# An antibody Fv against a TACK group nucleotidyltransferase domain protein

The target is a nucleotidyltransferase domain-containing protein from the TACK group of archaea. The binding site spans hydrophobic strand residues and the charged helices and loops around them.

Target sequence: MRRRSSNSVKIFYPRYDRDYIIETLKRKFKELGKKYNIKLAILFGSYATGKFTASSDIDILVVHDSKKRNLYRRLRIELNLMGIELHIYKINEYRRLKGRINKMIKGGVLLYSSDRL

Starting antibody Fv: VH: EVQLQESGPSLVKPSQTLSLTCSVTGDVITGNLDSWIRKFPGNKLEYMGYILVLGLEDYHPSLKSRISITRDTSKNQHYLQLSSVTTEDTATYYCANLDAGYWGEGTLVTVSA VL: DIVLTQSPATLSVTPGDSVSLSCRASQSIGKDLHWYQQKSHESPRLLIKYASKLESGIPSRFSGSGSGTDFTLSINSVETEDFGMYFCQQRTGLESTFGGGTKLEIK

Predicted starting complex, target first:
Amino acid sequence: MRRRSSNSVKIFYPRYDRDYIIETLKRKFKELGKKYNIKLAILFGSYATGKFTASSDIDILVVHDSKKRNLYRRLRIELNLMGIELHIYKINEYRRLKGRINKMIKGGVLLYSSDRL
Amino acid sequence: EVQLQESGPSLVKPSQTLSLTCSVTGDVITGNLDSWIRKFPGNKLEYMGYILVLGLEDYHPSLKSRISITRDTSKNQHYLQLSSVTTEDTATYYCANLDAGYWGEGTLVTVSA
Amino acid sequence: DIVLTQSPATLSVTPGDSVSLSCRASQSIGKDLHWYQQKSHESPRLLIKYASKLESGIPSRFSGSGSGTDFTLSINSVETEDFGMYFCQQRTGLESTFGGGTKLEIK
């Protein structure tokens, strides 16, 4: 009768496969890294470790030196994925908070690293 | 094409600091995750640590108290320092960029009195 | 830490045999499992990335399969040049880990 895939649970949107999310994010950040002067992008949290549930956010660290305003909104539009939680820092903010950020992203997956600062 | 080459001493005495250099030549490497890996006698591989462009580094927990990885982007080099070595640190040391799949040729370092 | 367990530790075969090498992860790693060959006195050589993607220049007799925790490297009709060590590697995080290796040797 109502036979559905695993995404028919009570959440409003289907959850992504981990490999799909990682490949998609790596591809998108390859382009976005240059467009927004992104220096580092790391997937962390439950999607990085593989211990996510239907309600888990997709947590992404972004460290940048972009001159564009409203980068949070711009990246959400460009990424166009449900459940994204962006943690965006300028380079100087990252340096001041490096110890806390490094602990937060432990076990993370590298999505993008620029060749230059 | 990219080439990585390790250089440094082949023999180090216990309690000294092992210092190795990785030199990168050829095309520019994108997605730079500069890493050091070692292979022990008996063919066991250990990922030692990495450094990224922003200076983010992390190390294998067993090595954290005595390892340092640094880089000089103007020279296309990165460096490994491992202090207070013992005979258990005898291994072949490789530098690598694991995202791009490039490895150096490896250098055998023997720690012996 | 994610532990990779390779089996068997040693596999003795005659050229022409077809073989399978196993790598099992202590937790799901999706398809972030990569296979290397290392011959004596050489650097590791990447054969397969992302569980099943054959690297350029690697003979088609090599193939990979699996996802999650169980992965297999297959060699169809082993050639004399294939003898050596085989390592699996996971790269799900910033750190990487390697399996203990499988030695493919001539019977």
């Amino acid at each position: 009768m109502r036979r559905r895939s695993s995404n028919s649970v009570k959440i409003f949107y289907p959850r992504y496969d981990r490999d799909y999310i990682i490949e998609t994010l790596k591809r998108k950040f390859k382009e976005l890294g240059k467009k927004y002067n992104i220096k580092l992008a790391i997937l962390f949290g439950s999607y990085a470790t593989g211990k996510f549930t239907a309600s888990s956010d997709i947590d992404i660290l972004v460290v940048h030196d972009s001159k564009k305003r409203n980068l949070y909104r711009r990246l959400r539009i460009e990424l166009n994925l449900m459940g994204i939680e962006l943690h965006i820092y300028k380079i100087n903010e990252y340096r001041r908070l490096k110890g806390r950020i490094n602990k937060m992203i432990k076990g993370g997956v590298l999505l993008y690293s620029s060749d230059r600062l | 094409e990219v080439q990585l080459q390790e250089s440094g001493p082949s023999l180090v005495k216990p309690s000294q600091t092992l210092s190795l250099t990785c030199s990168v030549t050829g095309d520019v490497i994108t997605g730079n995750l500069d890493s050091w890996i070692r292979k022990f006698p008996g063919n066991k591989l250990e990922y030692m640590g990495y450094i990224l462009v922003l200076g983010l580094e992390d190390y294998h927990p067993s090595l954290k108290s005595r390892i340092s990885i640094t880089r000089d982007t103007s020279k296309n080099q990165h460096y490994l320092q491992l202090s207070s070595v013992t005979t258990e640190d005898t291994a072949t040391y490789y530098c690598a960029n694991l995202d791009a799949g490039y490895w150096g040729e490896g250098t055998l370092v023997t720690v012996s009195a | 830490d994610i532990v990779l367990t390779q089996s068997p530790a040693t596999l003795s075969v005659t050229p022409g045999d077809s073989v399978s090498l196993s790598c099992r992860a202590s937790q799901s790693i999706g398809k972030d499992l990569h296979w290397y060959q290392q011959k004596s006195h050489e650097s590791p050589r990447l054969l397969i990335k992302y569980a099943s993607k054959l690297e350029s220049g690697i003979p088609s007799r090599f193939s990979g399969s699996g996802s999650g925790t169980d992965f297999t490297l297959s060699i169809n009709s082993v050639e004399t040049e294939d003898f050596g060590m085989y390592f699996c590697q996971q790269r799900t995080g910033l750190e990487s880990t390697f399996g203990g290796g499988t030695k493919l040797e001539i019977k």

All structures here are computed, and every verdict on binding comes from a prediction, not a measurement. H: and L: mark the antibody's heavy and light chains, numbered sequentially, and residues without a prefix belong to the target. Each mutant is built on and compared with the baseline, the best design so far.

Initially, H:Leu54 in CDR-H2 rests among Leu40, Val63, Ile91, Tyr94 and Leu117, and H:Asp58 forms a salt bridge with Lys106. In CDR-L3, L:Leu94 lies against Ile42 and Leu110 and makes a backbone hydrogen bond with Gly108.

## The strand face and its margins

Q: What do H:Val53Phe, L:Gly93Lys and L:Leu94Trp do?

A: They are predicted to impair binding. H:Phe53 adds contact with Lys39 and Ser114, but L:Lys93 finds no steady partner. L:Trp94 lies on Val109, giving up the leucine's contacts with Ile42, Leu110 and the Gly108 backbone. The indole may be too bulky for the leucine's place.

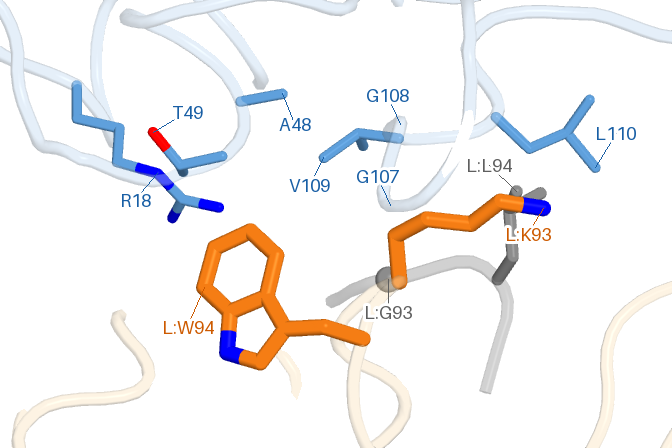
L:Leu94Trp and L:Gly93Lys near Gly108, Val109 and Leu110, with old side chains gray, new ones orange and target residues blue. Each close-up shows one of several predicted models, with close polar atoms joined by dashes; the text goes by what most predictions agree on, which may be fewer bonds.

Q: How does L:Gly30Thr with L:Tyr50Leu fare?

A: The pair is predicted to be neutral. L:Thr30 in CDR-L1 packs against Asp19, which glycine only grazed, while position 50 in CDR-L2 loses a faint contact with Lys26. Both changes appear peripheral.

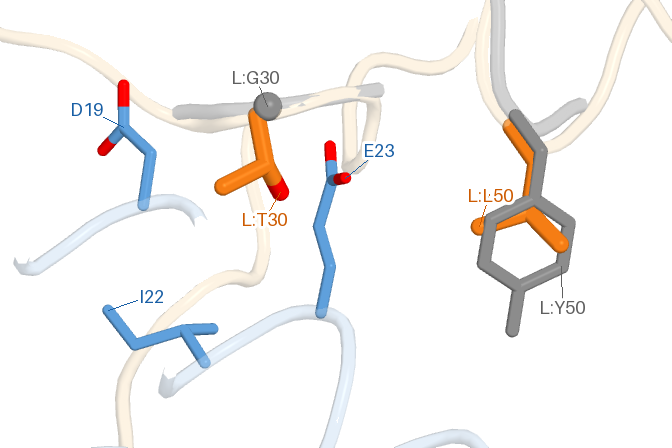
L:Gly30Thr and L:Tyr50Leu, with Asp19, Ile22 and Glu23.

Q: What about H:Asn32Ser, H:Leu52Phe and L:Ile29Met?

A: The modelled interface is about as good as before, and the baseline stays. H:Phe52 keeps Leu110 and reaches Ser113 and Arg116, while the other edits remove only glancing contacts. H:Asp99 gains a salt bridge with Arg116, but CDR-H2 lets go of Leu117, so gains and losses may cancel.

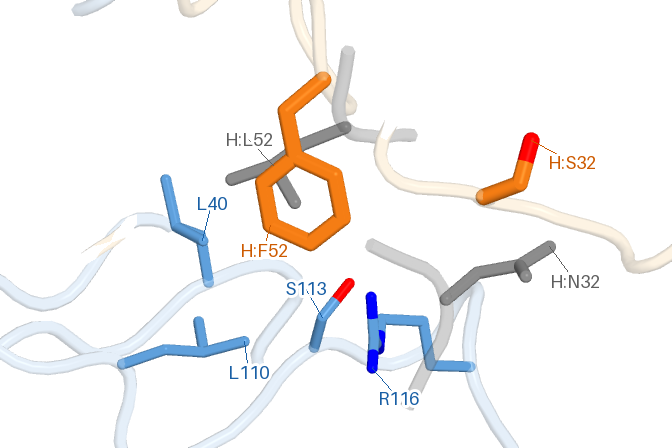
H:Leu52Phe and H:Asn32Ser, with Leu110, Ser113 and Arg116.

## CDR-H2 beside the Lys98 helix

Q: What follows from H:Gly31Glu, H:Gly55Tyr, H:Leu56Ser and L:Leu94Met?

A: The modelled interface deteriorates sharply. In the baseline, the H:Gly55 backbone bonds to Lys98, H:Leu56 touches Asn102 and L:Leu94 sits on the strands. The mutant has no reliable docked position, so the loss cannot be traced to one edit.

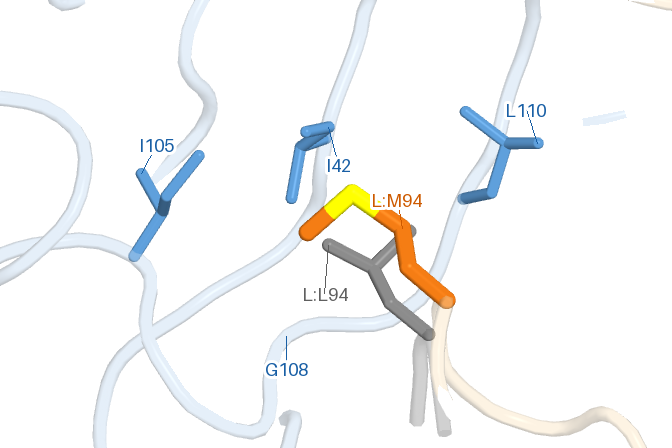
L:Leu94Met, with Ile42, Gly108 and Leu110.

Q: What do H:Gly55Asp and H:Glu57Ser do?

A: They are predicted to improve binding, and both enter the baseline. The contacts do not explain this: H:Asp55 only brushes Lys98, where glycine made a backbone hydrogen bond, and H:Ser57 loses the glutamate's faint touch on it. Moving the negative charge may suit this lysine-rich region.

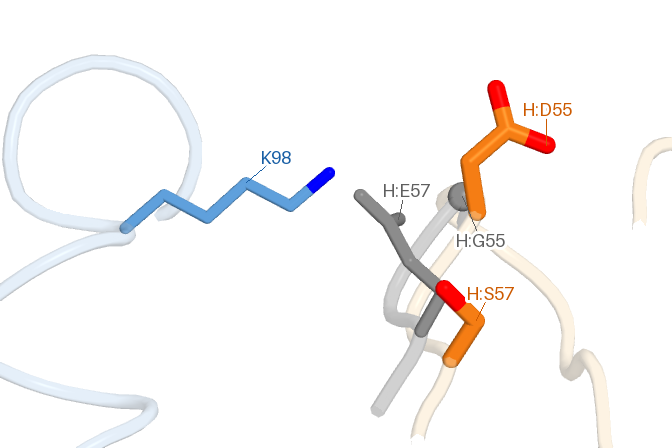
H:Gly55Asp and H:Glu57Ser beside Lys98.

## The light chain and the Glu23 helix

Q: How do L:Gly30Asn, L:Asp32Tyr, L:Thr92Leu and L:Gly93Gln fare?

A: Together they are predicted to be strongly beneficial, and all are carried forward. These positions previously made little or no contact. Now L:Asn30 and L:Tyr32 hydrogen-bond to Glu23, the asparagine resting on Asp19 and the ring on Ile22 and Lys26. L:Leu92 packs against Ile22 and Val109, and L:Gln93 bonds to the backbones of Ala48 and Gly107.

Nearby, L:Ser28 gains a backbone bond to Arg18 and L:Lys31 a salt bridge with Glu23. Replacing an aspartate with a hydrogen-bond donor plausibly suits this acidic patch, though no edit is tested alone.

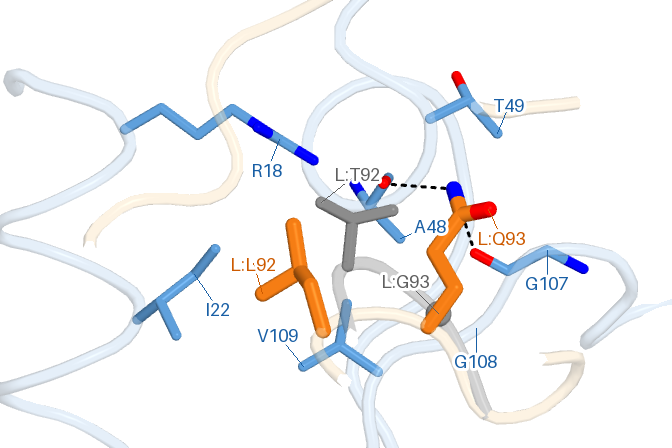
L:Gly93Gln and L:Thr92Leu, with Ile22, Ala48, Gly107 and Val109.

Q: What happens with H:Leu56Gln, L:Tyr32Arg and L:Leu92Gln?

A: They are predicted to impair binding severely. H:Gln56 keeps Ile105 and adds Leu40. L:Arg32 forms a salt bridge with Glu23, but loses the ring's packing and brings positive charge close to Lys26. Polar L:Gln92 only skims Ile22 and Val109, and L:Gln93 loses its bond to Ala48. The new ion pair apparently cannot make up for the lost packing.

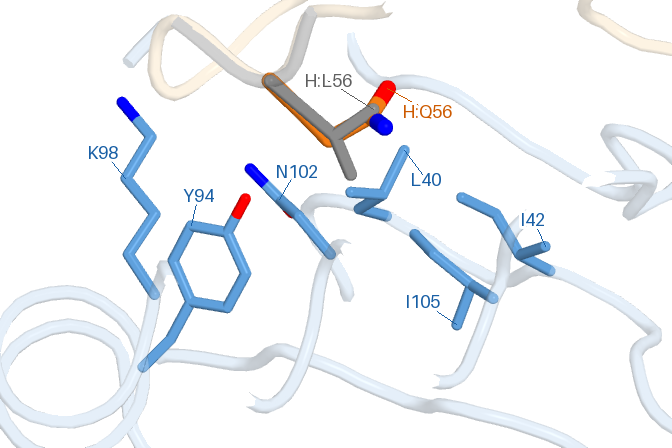
H:Leu56Gln, with Leu40, Asn102 and Ile105.

## The C-terminal loop and neighbouring strands

Q: What is the effect of H:Asn32Gly, H:Leu52Met and H:Val53Tyr?

A: The modelled interface improves, and this mutant becomes the baseline. H:Tyr53 trades valine's contacts with Leu40 and Leu117 for packing on Lys39 and Asp115 and a hydrogen bond to Ser114. A ring with a polar tip seems suited to this polar edge. H:Met52 keeps Leu110, while H:Gly32 gives up a hydrogen bond to Ser113. Elsewhere, H:Asp99 pairs with Arg116 and H:Leu54 regains Leu40, although the light chain loses salt bridges to Glu23 and Lys106.

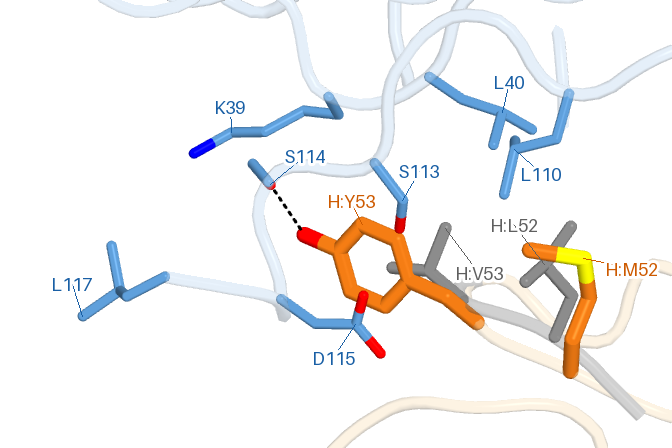
H:Val53Tyr and H:Leu52Met, with Lys39, Leu110, Ser114 and Asp115.

Q: What about H:Leu54Val, H:Asp99Leu, L:Tyr32Phe and L:Leu92Gln?

A: This set is predicted to be highly deleterious. The shorter H:Val54 touches Ile91 and Tyr94, but loses Leu40, Val63 and the backbone bond to Tyr94. H:Leu99 in CDR-H3 exchanges the Arg116 salt bridge for contact with Leu110. L:Phe32 lacks the hydroxyl that bonded to Glu23, and L:Gln92 loses Ile22. Any of these could contribute.

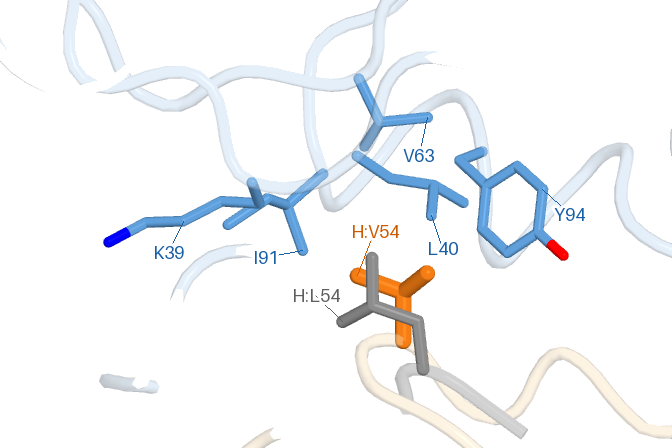
H:Leu54Val, with Leu40, Val63, Ile91 and Tyr94.

Q: How do H:Met52Val, L:Leu92Trp and L:Gln93Leu fare?

A: The modelled interface deteriorates greatly. The binder shifts position, and H:Val52 no longer reaches Leu110. L:Trp92 lies on Arg18 instead of Ile22 and Val109, perhaps because it is too large. L:Leu93 has no amide to bond with the Ala48 and Gly107 backbones, and H:Tyr53 loses Ser114 and Asp115.

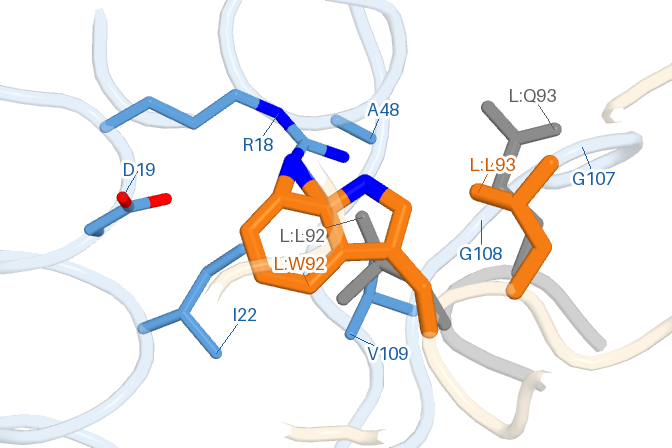
L:Leu92Trp and L:Gln93Leu, with Arg18, Ile22, Ala48 and Gly107.

Q: What do H:Leu33Ile and H:Ser57Asn do?

A: They are predicted to be neutral and are not kept. H:Asn57 hydrogen-bonds to Lys98 and Asn102, where serine only grazed Asn102. However, H:Asp55 stops packing on Lys98, and position 33 loses a faint touch on Arg116. Exposed hydrogen bonds may add little because water serves these groups equally well.

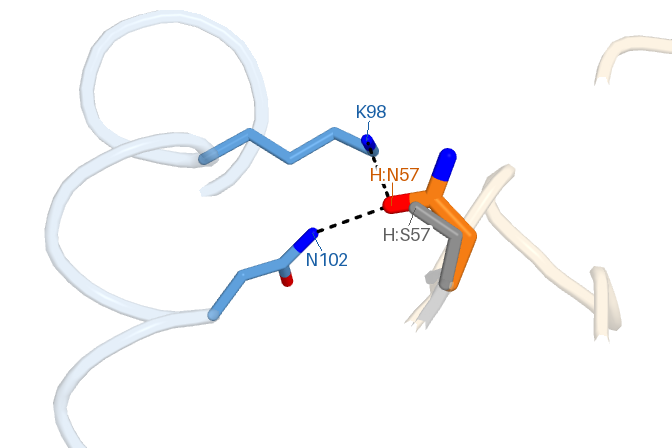
H:Ser57Asn, with Lys98 and Asn102.

## CDR-L3 and CDR-H2 across the site

Q: What comes of L:Tyr32Leu and L:Leu94Val?

A: They are predicted to impair binding heavily. No convincing complex emerges, so any explanation is an inference. Leucine cannot supply the tyrosine's hydrogen bond to Glu23, and valine may be too short to lie across Ile42 and Leu110.

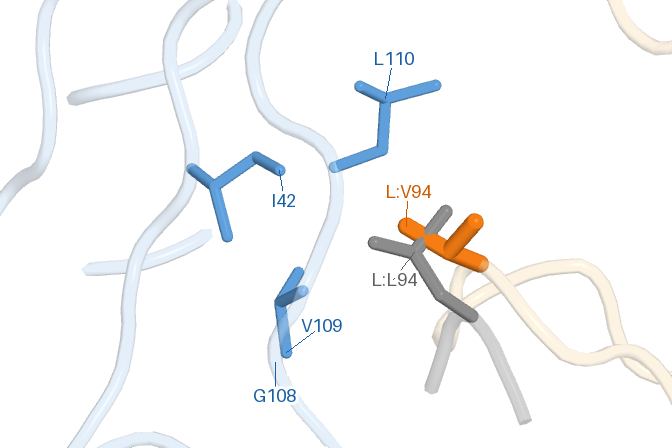
L:Leu94Val, with Ile42, Gly108 and Leu110.

Q: What about H:Leu33Ala, H:Tyr53Phe and H:Leu56Tyr?

A: The modelled interface deteriorates markedly. H:Phe53 still lies on Lys39 and Asp115, but has no hydroxyl for Ser114. H:Tyr56 adds Asn102 to its Ile105 contact, and H:Ala33 loses a marginal touch on Arg116. Hydrogen bonds from H:Leu54 to Tyr94 and L:Gln27 to Arg18 also disappear, suggesting a disturbance beyond the missing hydroxyl.

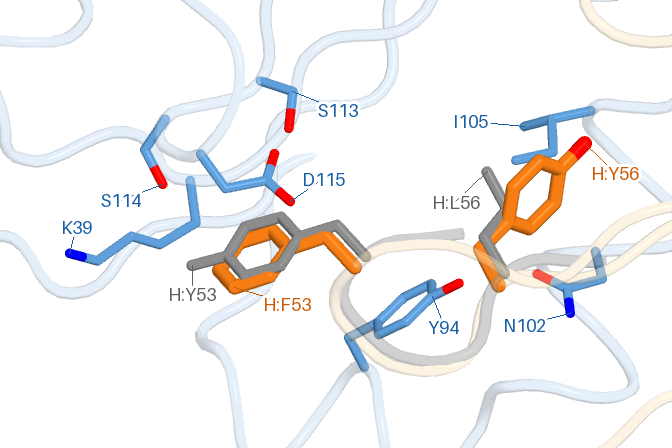
H:Tyr53Phe and H:Leu56Tyr, with Lys39, Asn102, Ile105 and Ser114.

Q: How does L:Leu94Lys with L:Glu95Leu fare?

A: The pair is predicted to be strongly deleterious, and the binder's placement becomes uncertain. Lysine would put a charge where leucine covers Ile42 and Leu110. L:Glu95 only brushes Lys106 in the baseline, so position 94 is the likelier cause.

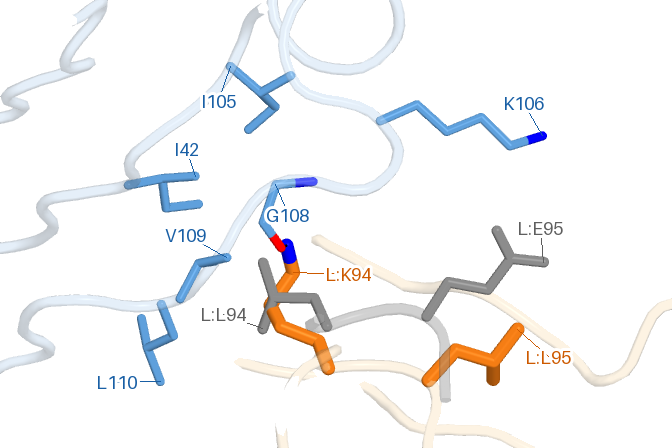
L:Leu94Lys and L:Glu95Leu, with Ile42, Lys106 and Leu110.

Q: What follows from H:Leu54Pro, H:Ser57Asn, L:Asn30Tyr and L:Leu94Glu?

A: They are predicted to impair binding drastically. With no dependable model of the complex, the new contacts are unknown. H:Ser57Asn was tolerated in an earlier mutant, so suspicion falls on removing the two packed leucines and the asparagine that bonds to Glu23.

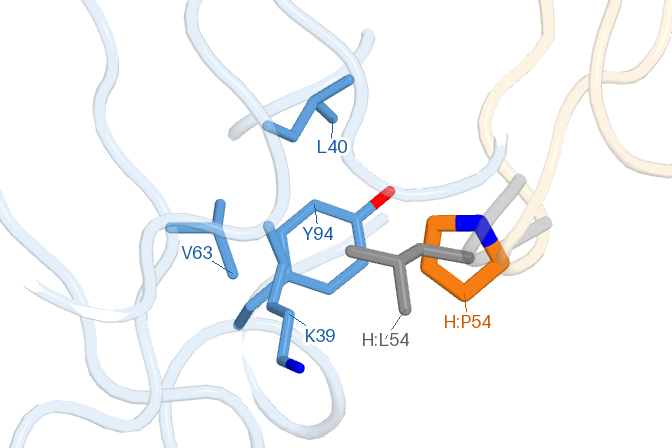
H:Leu54Pro laid onto the baseline pose, with Leu40, Val63 and Tyr94.

Q: What do H:Gly31Pro, H:Asp99Asn, L:Ser28Arg and L:Leu92Phe do?

A: The modelled interface deteriorates. Several contacts look favorable: H:Pro31 packs on Asp115, L:Arg28 turns a hydrogen bond with Asp19 into a salt bridge, and L:Phe92 adds Arg18 while keeping Ile22 and Val109. But uncharged H:Asn99 loses the Arg116 salt bridge, and CDR-H2 loses its bonds to Ser114 and Tyr94. These heavy-chain losses may outweigh the gains.

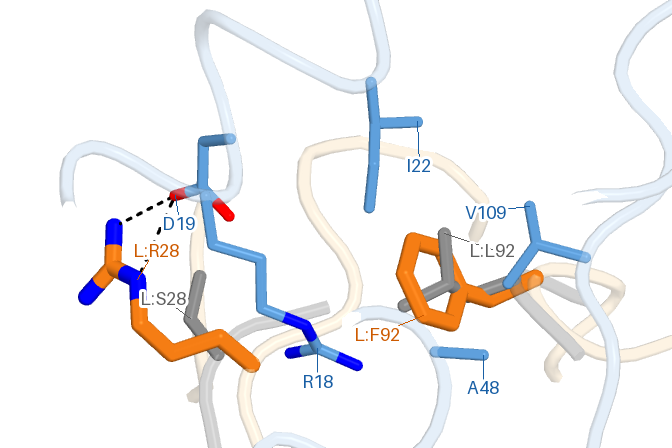
L:Leu92Phe and L:Ser28Arg, with Arg18, Asp19, Ile22 and Val109.

Q: What happens with H:Leu54Pro, H:Leu56Pro, H:Asp58Asn and L:Leu92Val?

A: They are predicted to be severely deleterious. H:Pro54 keeps only Leu40, and H:Pro56 moves from Ile105 to Leu40 and Tyr94, suggesting that the prolines reshape CDR-H2. H:Asn58 bonds to the Asn102 backbone but forfeits the Lys106 salt bridge. The shorter L:Val92 only grazes Ile22 and Val109.

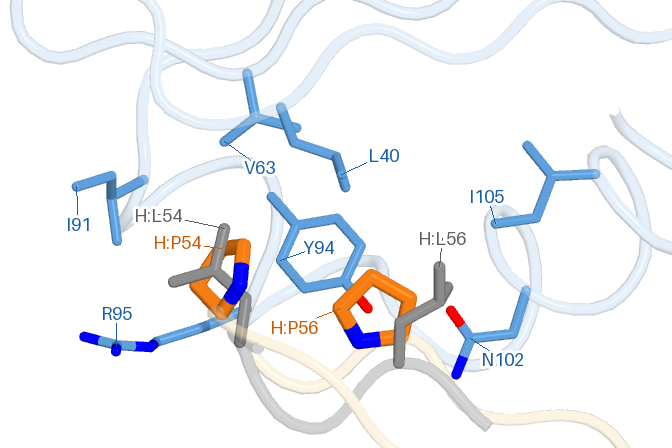
H:Leu54Pro and H:Leu56Pro, with Leu40, Val63, Tyr94 and Ile105.

## What this target wants from a binder

The best design carries H:Asn32Gly, H:Leu52Met, H:Val53Tyr, H:Gly55Asp, H:Glu57Ser, L:Gly30Asn, L:Asp32Tyr, L:Thr92Leu and L:Gly93Gln. Its interface is modelled with confidence, and it is predicted to bind far better than the starting design.

Final sequence: VH: EVQLQESGPSLVKPSQTLSLTCSVTGDVITGGLDSWIRKFPGNKLEYMGYIMYLDLSDYHPSLKSRISITRDTSKNQHYLQLSSVTTEDTATYYCANLDAGYWGEGTLVTVSA VL: DIVLTQSPATLSVTPGDSVSLSCRASQSINKYLHWYQQKSHESPRLLIKYASKLESGIPSRFSGSGSGTDFTLSINSVETEDFGMYFCQQRLQLESTFGGGTKLEIK

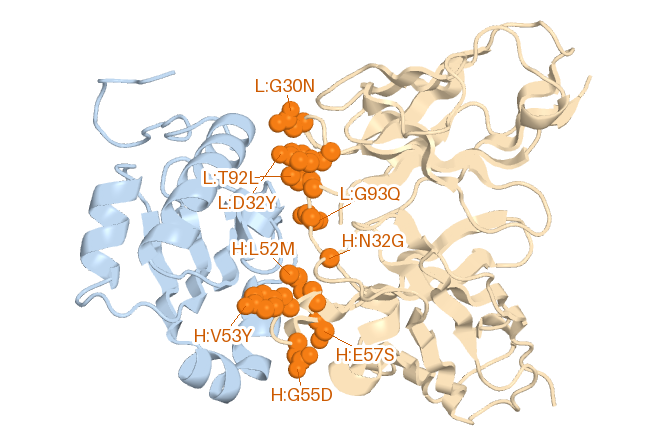
The final complex, with the target pale blue, the binder pale orange and side chains that differ from the start as orange spheres.

The predictions favor leucines on the hydrophobic patches: L:Leu94 on Ile42 and Leu110, H:Leu54 on Leu40, Val63 and Tyr94, and L:Leu92 on Ile22 and Val109. Every mutant that replaces one of these fares worse, though always alongside other edits. H:Met52 and H:Leu56 extend this packing to Leu110 and Ile105.

Around these patches, they favor side chains that both pack and hydrogen-bond: L:Tyr32 and L:Asn30 at Glu23, L:Gln93 at the Ala48 and Gly107 backbones, and H:Tyr53 at Ser114. Aspartates at H:55, H:58 and H:99 face Lys98, Lys106 and Arg116.

The models argue against shortening, enlarging or adding polarity to the three central leucines, removing the tyrosine hydroxyls, and putting prolines in CDR-H2. An extra hydrogen bond or salt bridge at the margin brings no predicted gain when established contacts are lost with it.